The target is large ribosomal subunit protein bL21 from Gammaproteobacteria.

Target sequence: MYAVFQSGGKQHRVSEGQTVRLEKLDIATGETVEFDQVLMVANGDEIQIGAPVVEGVKVKAEVVAHGRGDKVKIVKFRRRKHSRKQQGHRQWFTDVKITGIA

Starting antibody Fv, numbered sequentially along each chain: VH: QVQLVQSGAEVKKPGASVKVSCKASGYDFSFYQYSWVRQAPGQGLEWMGWIIPILGLTSYNQKLQGRVTMTTDTSTSTAYMELRSLRSDDTAVYYCARPGEDTEQGLEYWGQGTLVTVSS VL: DIVMTQSPDSLAVSLGERATINCKSSQSLLFSNVNKNSLTWYQQKPGQPPKLLIYWASYRASGVPDRFSGSGSGTDFTLTISSLQAEDVAVYYCQSSRYKRRTFGQGTKLEIK

This is the structural model for those sequences.
Amino acid sequence: MYAVFQSGGKQHRVSEGQTVRLEKLDIATGETVEFDQVLMVANGDEIQIGAPVVEGVKVKAEVVAHGRGDKVKIVKFRRRKHSRKQQGHRQWFTDVKITGIA
Amino acid sequence: QVQLVQSGAEVKKPGASVKVSCKASGYDFSFYQYSWVRQAPGQGLEWMGWIIPILGLTSYNQKLQGRVTMTTDTSTSTAYMELRSLRSDDTAVYYCARPGEDTEQGLEYWGQGTLVTVSS
Amino acid sequence: DIVMTQSPDSLAVSLGERATINCKSSQSLLFSNVNKNSLTWYQQKPGQPPKLLIYWASYRASGVPDRFSGSGSGTDFTLTISSLQAEDVAVYYCQSSRYKRRTFGQGTKLEIK
């Protein structure tokens, strides 16, 4: 059984027990979160497809960590060394463990 | 206003291929399922398959597997259905359709239909 | 694949009378997570695309008159027209959408008696 939900403008395919890396959430480590922007749920050949959101289904998760993204792609944009604003462009992330789909 | 406009009627010979287009307007194309349904003269509705552009997923009628391909072009808001190795019993009106926002997978919006005639 | 069987294949009903069309699926259409049946009814008149009537087995689509209702659960479903009107002459189709591969019933032709 898996679901696809949208967070931070991206789609994430997830199953219960999976850890997934998301755009930063302002939720403390150890706290729970629910995602209601569920685009589909599949269980073998059984499927629910949203138009665009599947009604009445949520993806439940626990926040396990926060961190900063790897800046390798940001370092490749060497033009940005001529702009002082570029130094603050590292992307923060939040890792969550999926605890349920229902 | 949601609108689905299909390409015009086509006449094909057995063994050829046909690609029917379905241009969407009035909404964000990529988030919806697009279904293709055909109807032979005097016959019932036959589901051919669906595609969900944002998920990159398809599902096809088992009887058509290997002969049908559904694609989309998000930049032109157009869904395509290609049927290969045409036979005379593929003569039908081909519809594209999309669910309503509150109808789950109920197909609220339909294209006008495209007649494909397969004859020698 | 699910087999969808409608009965009767055709029926004739007098104006103002009740019309009943049955649809049976070879497998349950119940989504247990939402406790709803993924069964849809369409109306099709000659030369027109199908029109959505009922979704989730019992919900009327926008603009569908109150005389149309859907009922049933699991494998057995019914479309009812409480008071038949002349514009209701059409072919009616049920469709399952619980599984990745969708299936229409064979259709039921409704005529005025």

All structures and changes in binding described here are computational predictions, not experimental observations.

The first candidate, light-chain Arg98→Ser, may render the binder less potent than the starting design, which serves as the reference until a candidate surpasses it. In CDR-L3, Arg98 lies against target Glu46 and forms a salt bridge with it, while its backbone hydrogen-bonds to that of target Ile47. With serine, the complex cannot be modelled reliably. A short, neutral side chain presumably replaces neither the reach nor the charge.

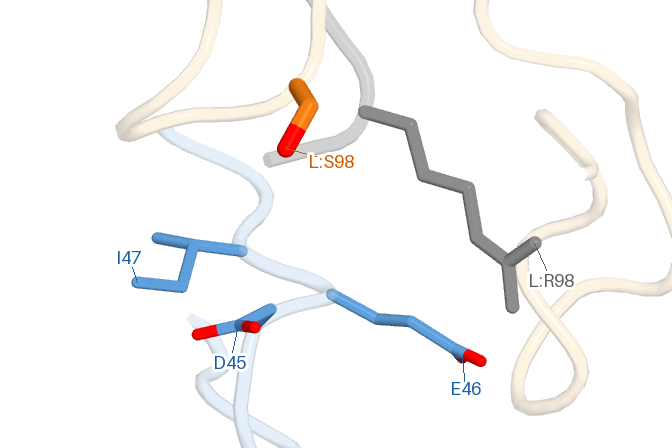
Light-chain Arg98→Ser near target Asp45, Glu46 and Ile47, with the old side chain in gray, the new one in orange and target residues in blue. Only one of the repeated predictions is pictured each time, with dashes for its possible hydrogen bonds; the text follows the consensus of the predictions, so the two can differ.

Light-chain Leu30→Phe likely disfavors complex formation. This CDR-L1 leucine only grazes target Glu46, yet its replacement leaves the binding geometry uncertain. So marginal a contact does not explain the loss, although the ring might disturb the loop itself.

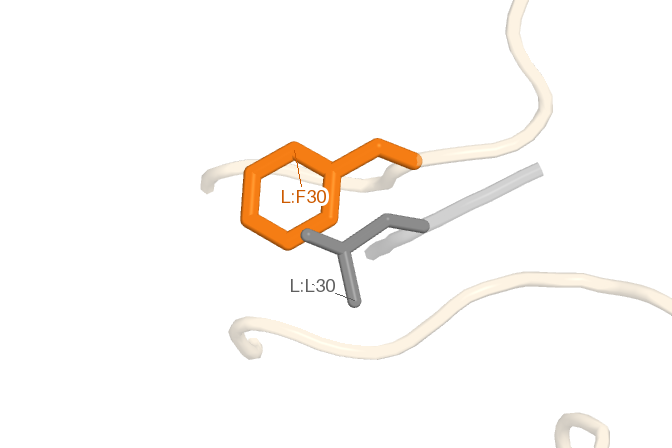
Light-chain Leu30→Phe, with no target residue close enough to be drawn.

The binder with heavy-chain Ile52→Lys should bind less avidly than the reference. Ile52, in CDR-H2, rests on target Ile49, and no dependable complex emerges with lysine. The probable cause is a charge placed against a hydrophobic strand residue that cannot compensate it.

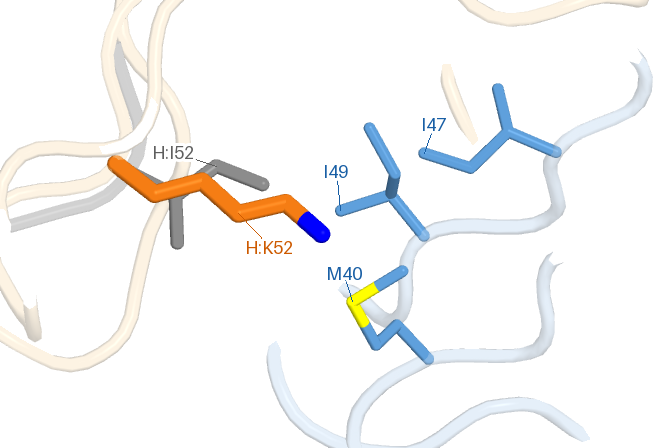
Heavy-chain Ile52→Lys, overlaid on the earlier design's pose, near target Met40, Ile47 and Ile49.

Predicted binding after heavy-chain Phe31→Tyr is stronger. The CDR-H1 ring keeps its contacts with target Gln6 and Pro52 and now also hydrogen-bonds to Gln6. Elsewhere, heavy-chain Gln105 gains a hydrogen bond to the backbone of target Ile49. Tyrosine seems suited to a site offering both a proline to cover and an amide to pair with. This candidate becomes the reference.

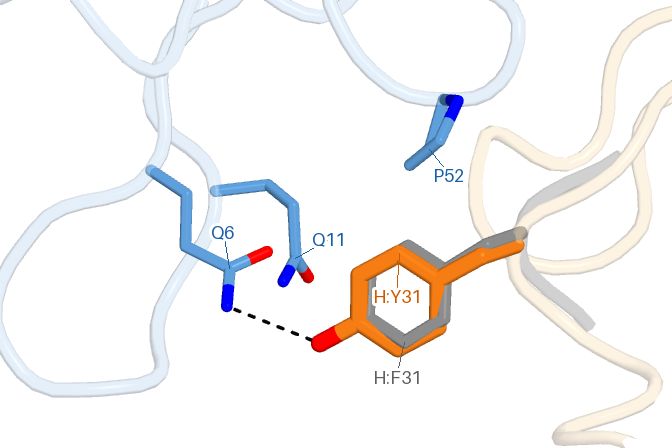
Heavy-chain Phe31→Tyr near target Gln6, Gln11 and Pro52.

When light-chain Phe31→Tyr/Arg98→Leu is introduced, predicted affinity falls sharply. In the reference, this CDR-L1 phenylalanine lies along target Glu46, Ile47 and Gln48, and Arg98 pairs with Glu46. The candidate has no trustworthy binding mode. Leucine cannot form the salt bridge, which echoes the serine result, but the two changes cannot be judged separately.

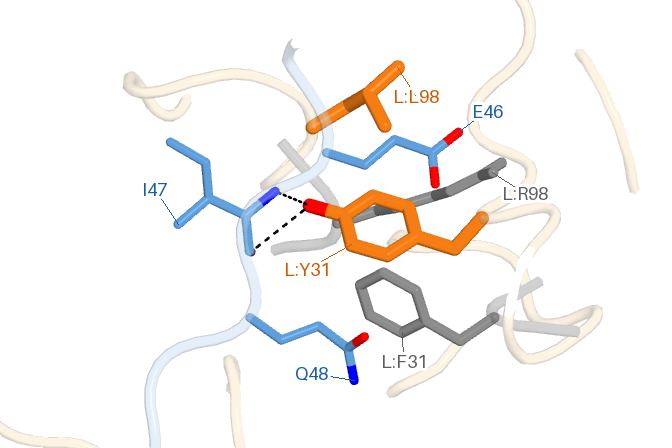
Light-chain Phe31→Tyr/Arg98→Leu near target Glu46, Ile47 and Gln48.

With light-chain Val34→Ile, computed affinity increases relative to the reference. Both residues contact target Gly56 from CDR-L1, and the longer isoleucine may fill the space beside this glycine more fully. CDR-H3 also adjusts: heavy-chain Glu104 gains a hydrogen bond to the backbone of target Glu55, while heavy-chain Gln105 loses its hydrogen bond and packing with target Ile49. The gain therefore need not be purely local. The change is carried forward.

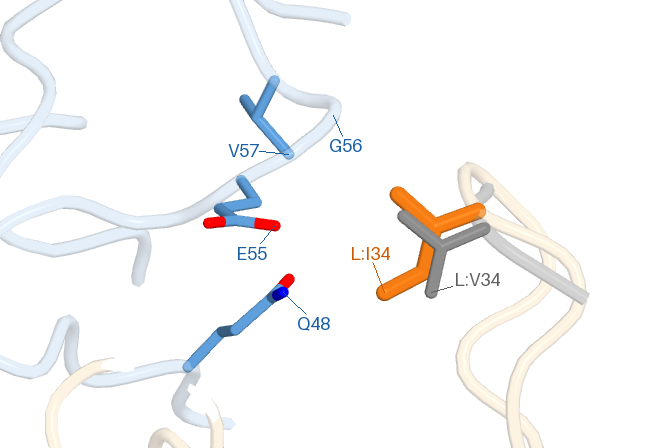
Light-chain Val34→Ile near target Gln48, Glu55, Gly56 and Val57.

Heavy-chain Trp50→Met may render the binder far less potent. The CDR-H2 tryptophan spans target Ile47 and Ile49, whereas methionine reaches only Ile49. Light-chain Phe31 also loses contact with target Glu46. Hydrophobicity alone appears insufficient here: a broad, rigid ring covers both isoleucines as a thin, flexible chain does not.

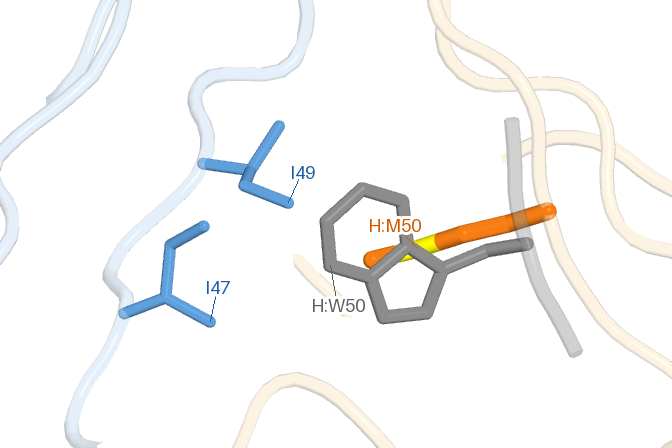
Heavy-chain Trp50→Met near target Ile47 and Ile49.

The combination heavy-chain Gln105→Tyr/light-chain Lys100→Leu likely disfavors complex formation severely. Gln105, in CDR-H3, now only skims target Ile47, Gln48 and Ile49. Lys100, in CDR-L3, lies against target Asp45 and Ile47, bonds backbone to backbone with Asp45, and hydrogen-bonds to the backbone of target Gly44. The candidate cannot be placed on the target with any certainty. Leucine lacks the lysine's amino group and tyrosine may crowd the strand, but either change could be responsible.

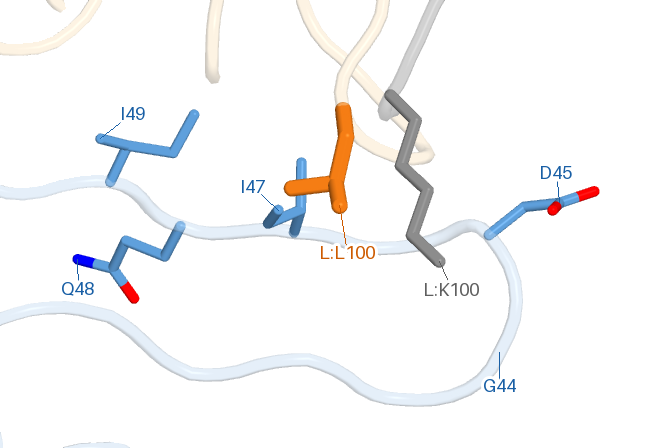
Light-chain Lys100→Leu, overlaid on the earlier design's pose, near target Gly44, Asp45 and Ile47.

The binder with heavy-chain Glu104→Gln should bind more avidly than the reference. This CDR-H3 glutamate contacts target Glu55 and hydrogen-bonds to its backbone. Glutamine preserves both interactions and adds a hydrogen bond to the backbone of target Val53. The amide probably helps because it can donate to a carbonyl, as a carboxylate cannot, and it removes a negative charge beside an acidic residue. This candidate is the new reference.

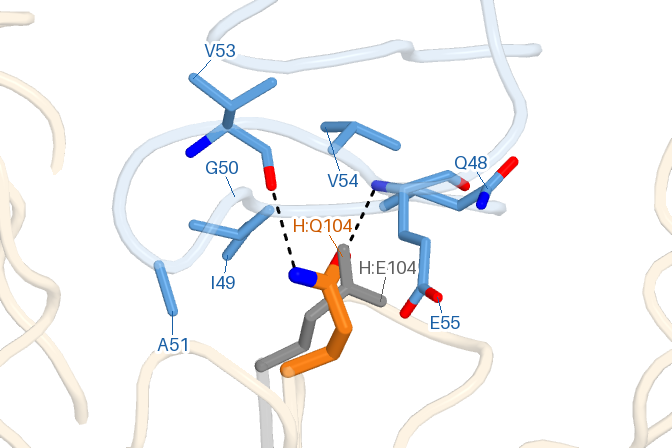
Heavy-chain Glu104→Gln near target Val53, Val54 and Glu55.

Modelled binding after light-chain Phe31→Trp is much weaker. Tryptophan meets the same target residues as phenylalanine, namely Glu46, Ile47 and Gln48. Nearby, light-chain Asn33 loses its hydrogen bond to target Gln48, while heavy-chain Gln105 gains one to the backbone of target Ile47. This exchange hardly accounts for so large a loss, though the bigger ring may fit poorly against the strand.

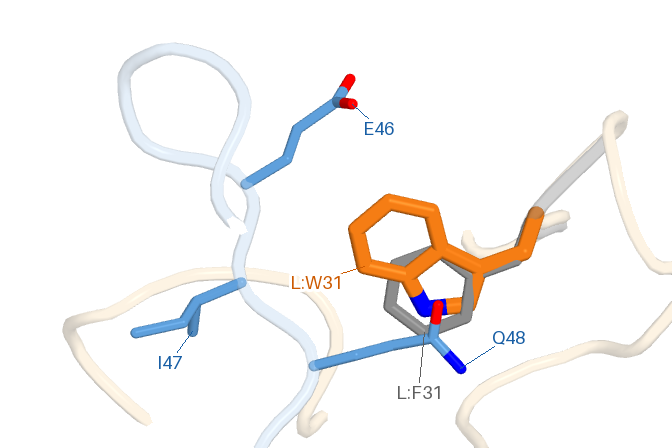
Light-chain Phe31→Trp near target Glu46, Ile47 and Gln48.

When light-chain Arg98→Lys/Tyr99→Phe is introduced, predicted affinity rises. Lysine retains the packing and salt bridge with target Glu46 and the backbone bond to target Ile47. Phenylalanine, like tyrosine, lies against target Asp45 and Glu46. Light-chain Lys100 regains its hydrogen bond to the backbone of target Gly44, and light-chain Asn33 loses its bond to target Gln48. Neither change can be credited alone, but unlike serine and leucine, lysine keeps the positive charge that position 98 seems to need. Both changes enter the reference.

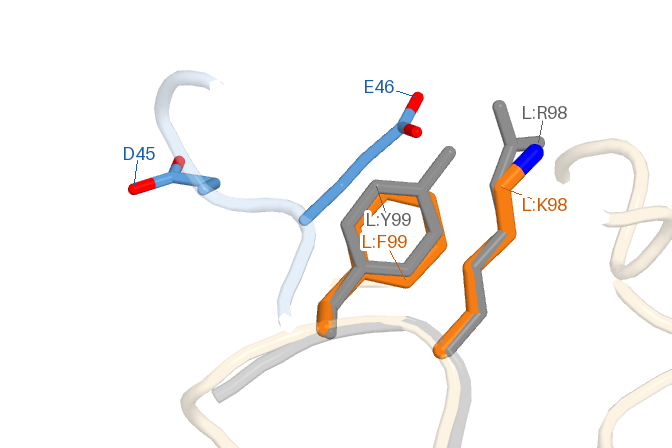
Light-chain Arg98→Lys/Tyr99→Phe near target Asp45 and Glu46.

With light-chain Asn33→Val, computed affinity roughly matches the reference. By now this CDR-L1 asparagine only brushes target Gln48 and Val57, and valine contacts target Met1 instead. Heavy-chain Leu57 gains packing with target Met40, as does heavy-chain Gln105 with target Gln48 and Ile49. These extra contacts bring no evident benefit, and asparagine stays.

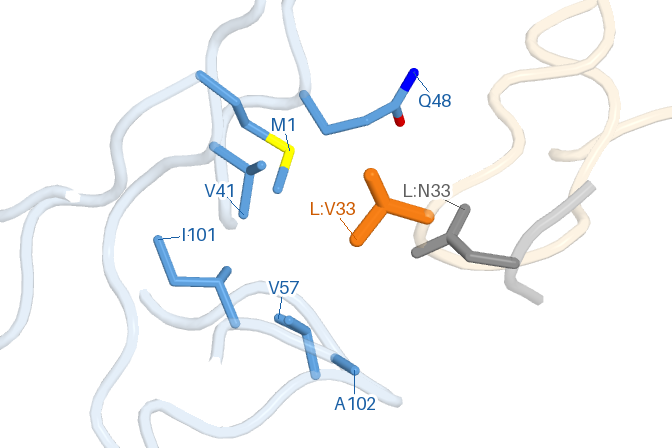
Light-chain Asn33→Val near target Met1, Gln48 and Val57.

Heavy-chain Gly100→Pro may render the binder markedly less potent. The CDR-H3 glycine makes only glancing contact with target Ala51, and proline has no persistent contact at all. Heavy-chain Gln104 picks up interactions with target Ile49, Gly50 and Ala51, but heavy-chain Tyr31 loses its hydrogen bond and packing with target Gln6, and heavy-chain Tyr32 leaves target Ala51. Proline's constrained backbone plausibly reshapes CDR-H3 at the expense of the CDR-H1 contacts.

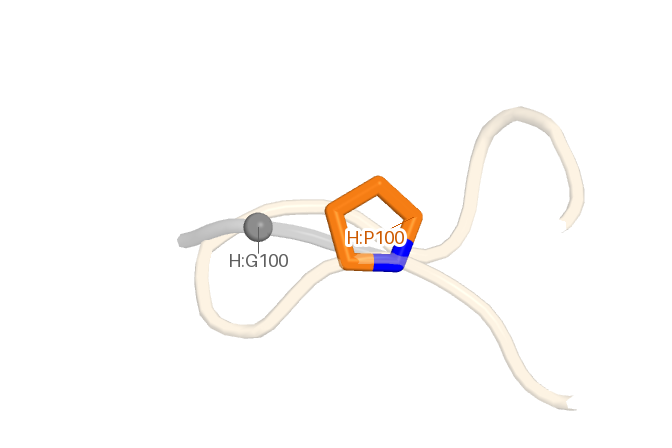
Heavy-chain Gly100→Pro, with no target residue close enough to be drawn.

Heavy-chain Asp102→His likely disfavors complex formation. The CDR-H3 aspartate sits near the like-charged target Glu55, which histidine scarcely touches. Although the apparent repulsion disappears, heavy-chain Gln104 loses its packing and backbone hydrogen bond with Glu55, and a new bond from heavy-chain Gln105 to the backbone of target Ile47 seemingly fails to compensate. Aspartate may help hold the loop in a shape that positions Gln104.

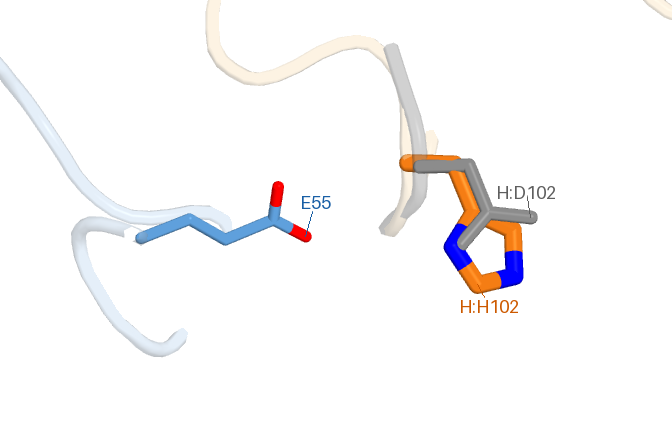
Heavy-chain Asp102→His near target Glu55.

The binder with heavy-chain Ile52→Val should bind about as avidly as the reference. Valine maintains the contact with target Ile49, and heavy-chain Leu55 gains one with target Leu39. Together with the lysine result, this suggests that nonpolar character matters more here than exact length. Isoleucine is retained.

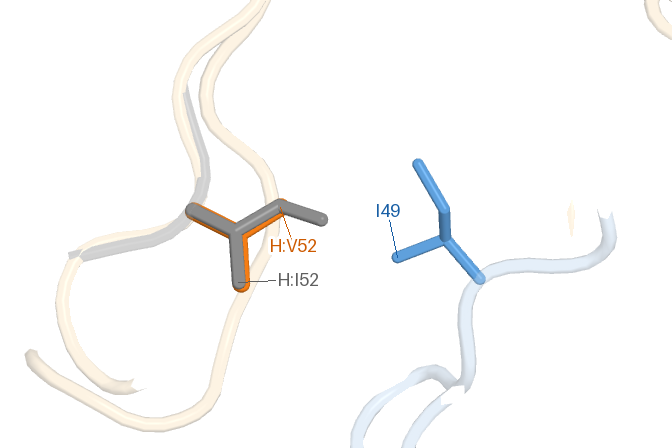
Heavy-chain Ile52→Val near target Ile49.

Predicted binding after heavy-chain Tyr34→Thr is stronger. Neither residue at this CDR-H1 position makes lasting contact with the target, and the only addition is packing between heavy-chain Leu55 and target Leu39. The preceding candidate gained that contact without benefit, so the contacts leave the improvement unexplained. An indirect effect on loop packing is possible. Threonine joins the reference.

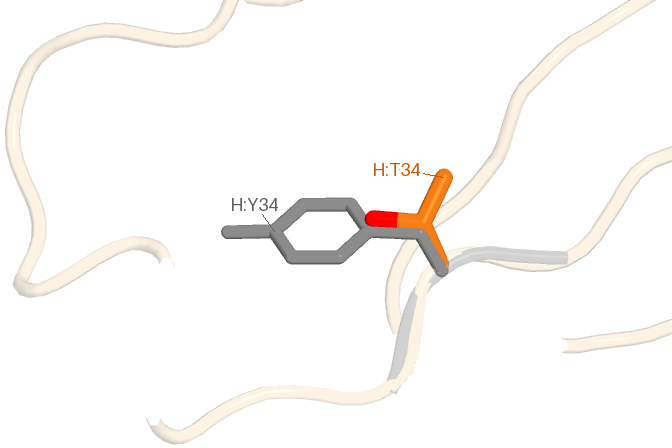
Heavy-chain Tyr34→Thr, with no target residue close enough to be drawn.

When heavy-chain Tyr32→Phe is introduced, predicted affinity essentially holds. Either CDR-H1 ring rests on target Ala51 and Pro52, so the hydroxyl appears dispensable against this nonpolar stretch of loop. The reference keeps tyrosine.

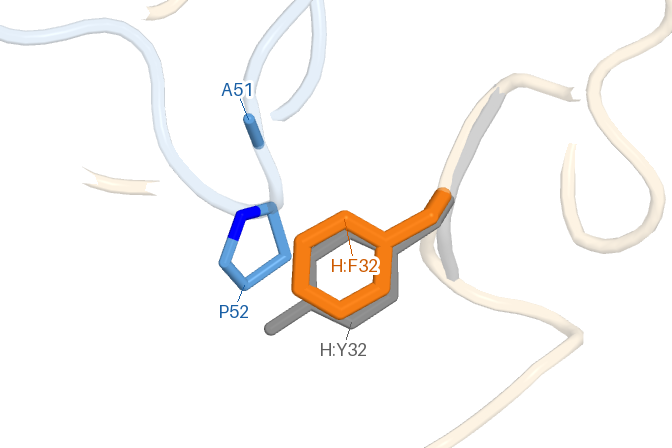
Heavy-chain Tyr32→Phe near target Ala51 and Pro52.

The best design overall thus carries heavy-chain Phe31→Tyr/Tyr34→Thr/Glu104→Gln and light-chain Val34→Ile/Arg98→Lys/Tyr99→Phe. It is predicted to bind far better than the starting design, and its interface is modelled with confidence.

Final sequence: VH: QVQLVQSGAEVKKPGASVKVSCKASGYDFSYYQTSWVRQAPGQGLEWMGWIIPILGLTSYNQKLQGRVTMTTDTSTSTAYMELRSLRSDDTAVYYCARPGEDTQQGLEYWGQGTLVTVSS VL: DIVMTQSPDSLAVSLGERATINCKSSQSLLFSNINKNSLTWYQQKPGQPPKLLIYWASYRASGVPDRFSGSGSGTDFTLTISSLQAEDVAVYYCQSSKFKRRTFGQGTKLEIK

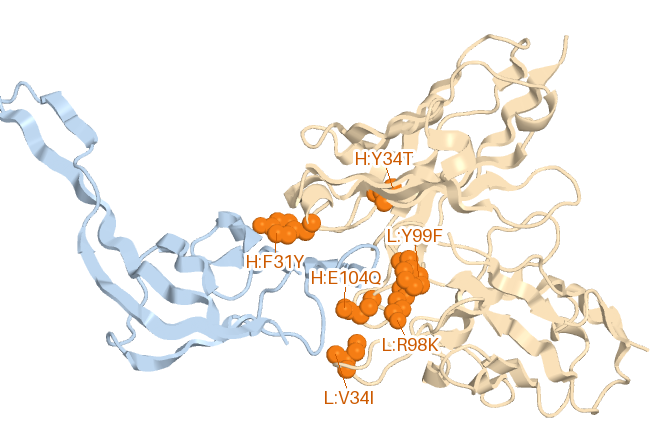
The whole final complex, with the target in pale blue, the binder in pale orange and side chains that differ from the start as orange spheres.

The predictions favor a binder that covers the hydrophobic strand residues of bL21 and pairs with the polar groups around them. Target Ile47 and Ile49 call for a broad aromatic at heavy-chain position 50, with a branched aliphatic residue at heavy-chain 52. Heavy-chain Leu55, which is not varied here, extends this cover to target Val4, Leu39 and Met40. The target's acidic Asp45 and Glu46 are best met by a basic residue at light-chain 98, an aromatic at 99 and the retained lysine at 100, with backbone hydrogen bonds securing CDR-L3. Target Gln6, Ala51 and Pro52 favor tyrosine at heavy-chain 31 and either tyrosine or phenylalanine at 32. The target loop from Val53 to Gly56 prefers a neutral amide at heavy-chain 104 and isoleucine at light-chain 34. Away from the target, threonine is favored over tyrosine at heavy-chain 34.

The same predictions argue against removing the charge that faces target Glu46, placing one against target Ile49, trading heavy-chain Trp50 for a slimmer residue, or putting bulkier rings at light-chain 30 or 31. They also favor keeping heavy-chain Gly100 and Asp102, since a residue that offers little direct contact, or even looks repulsive, may support the contacts of its neighbors.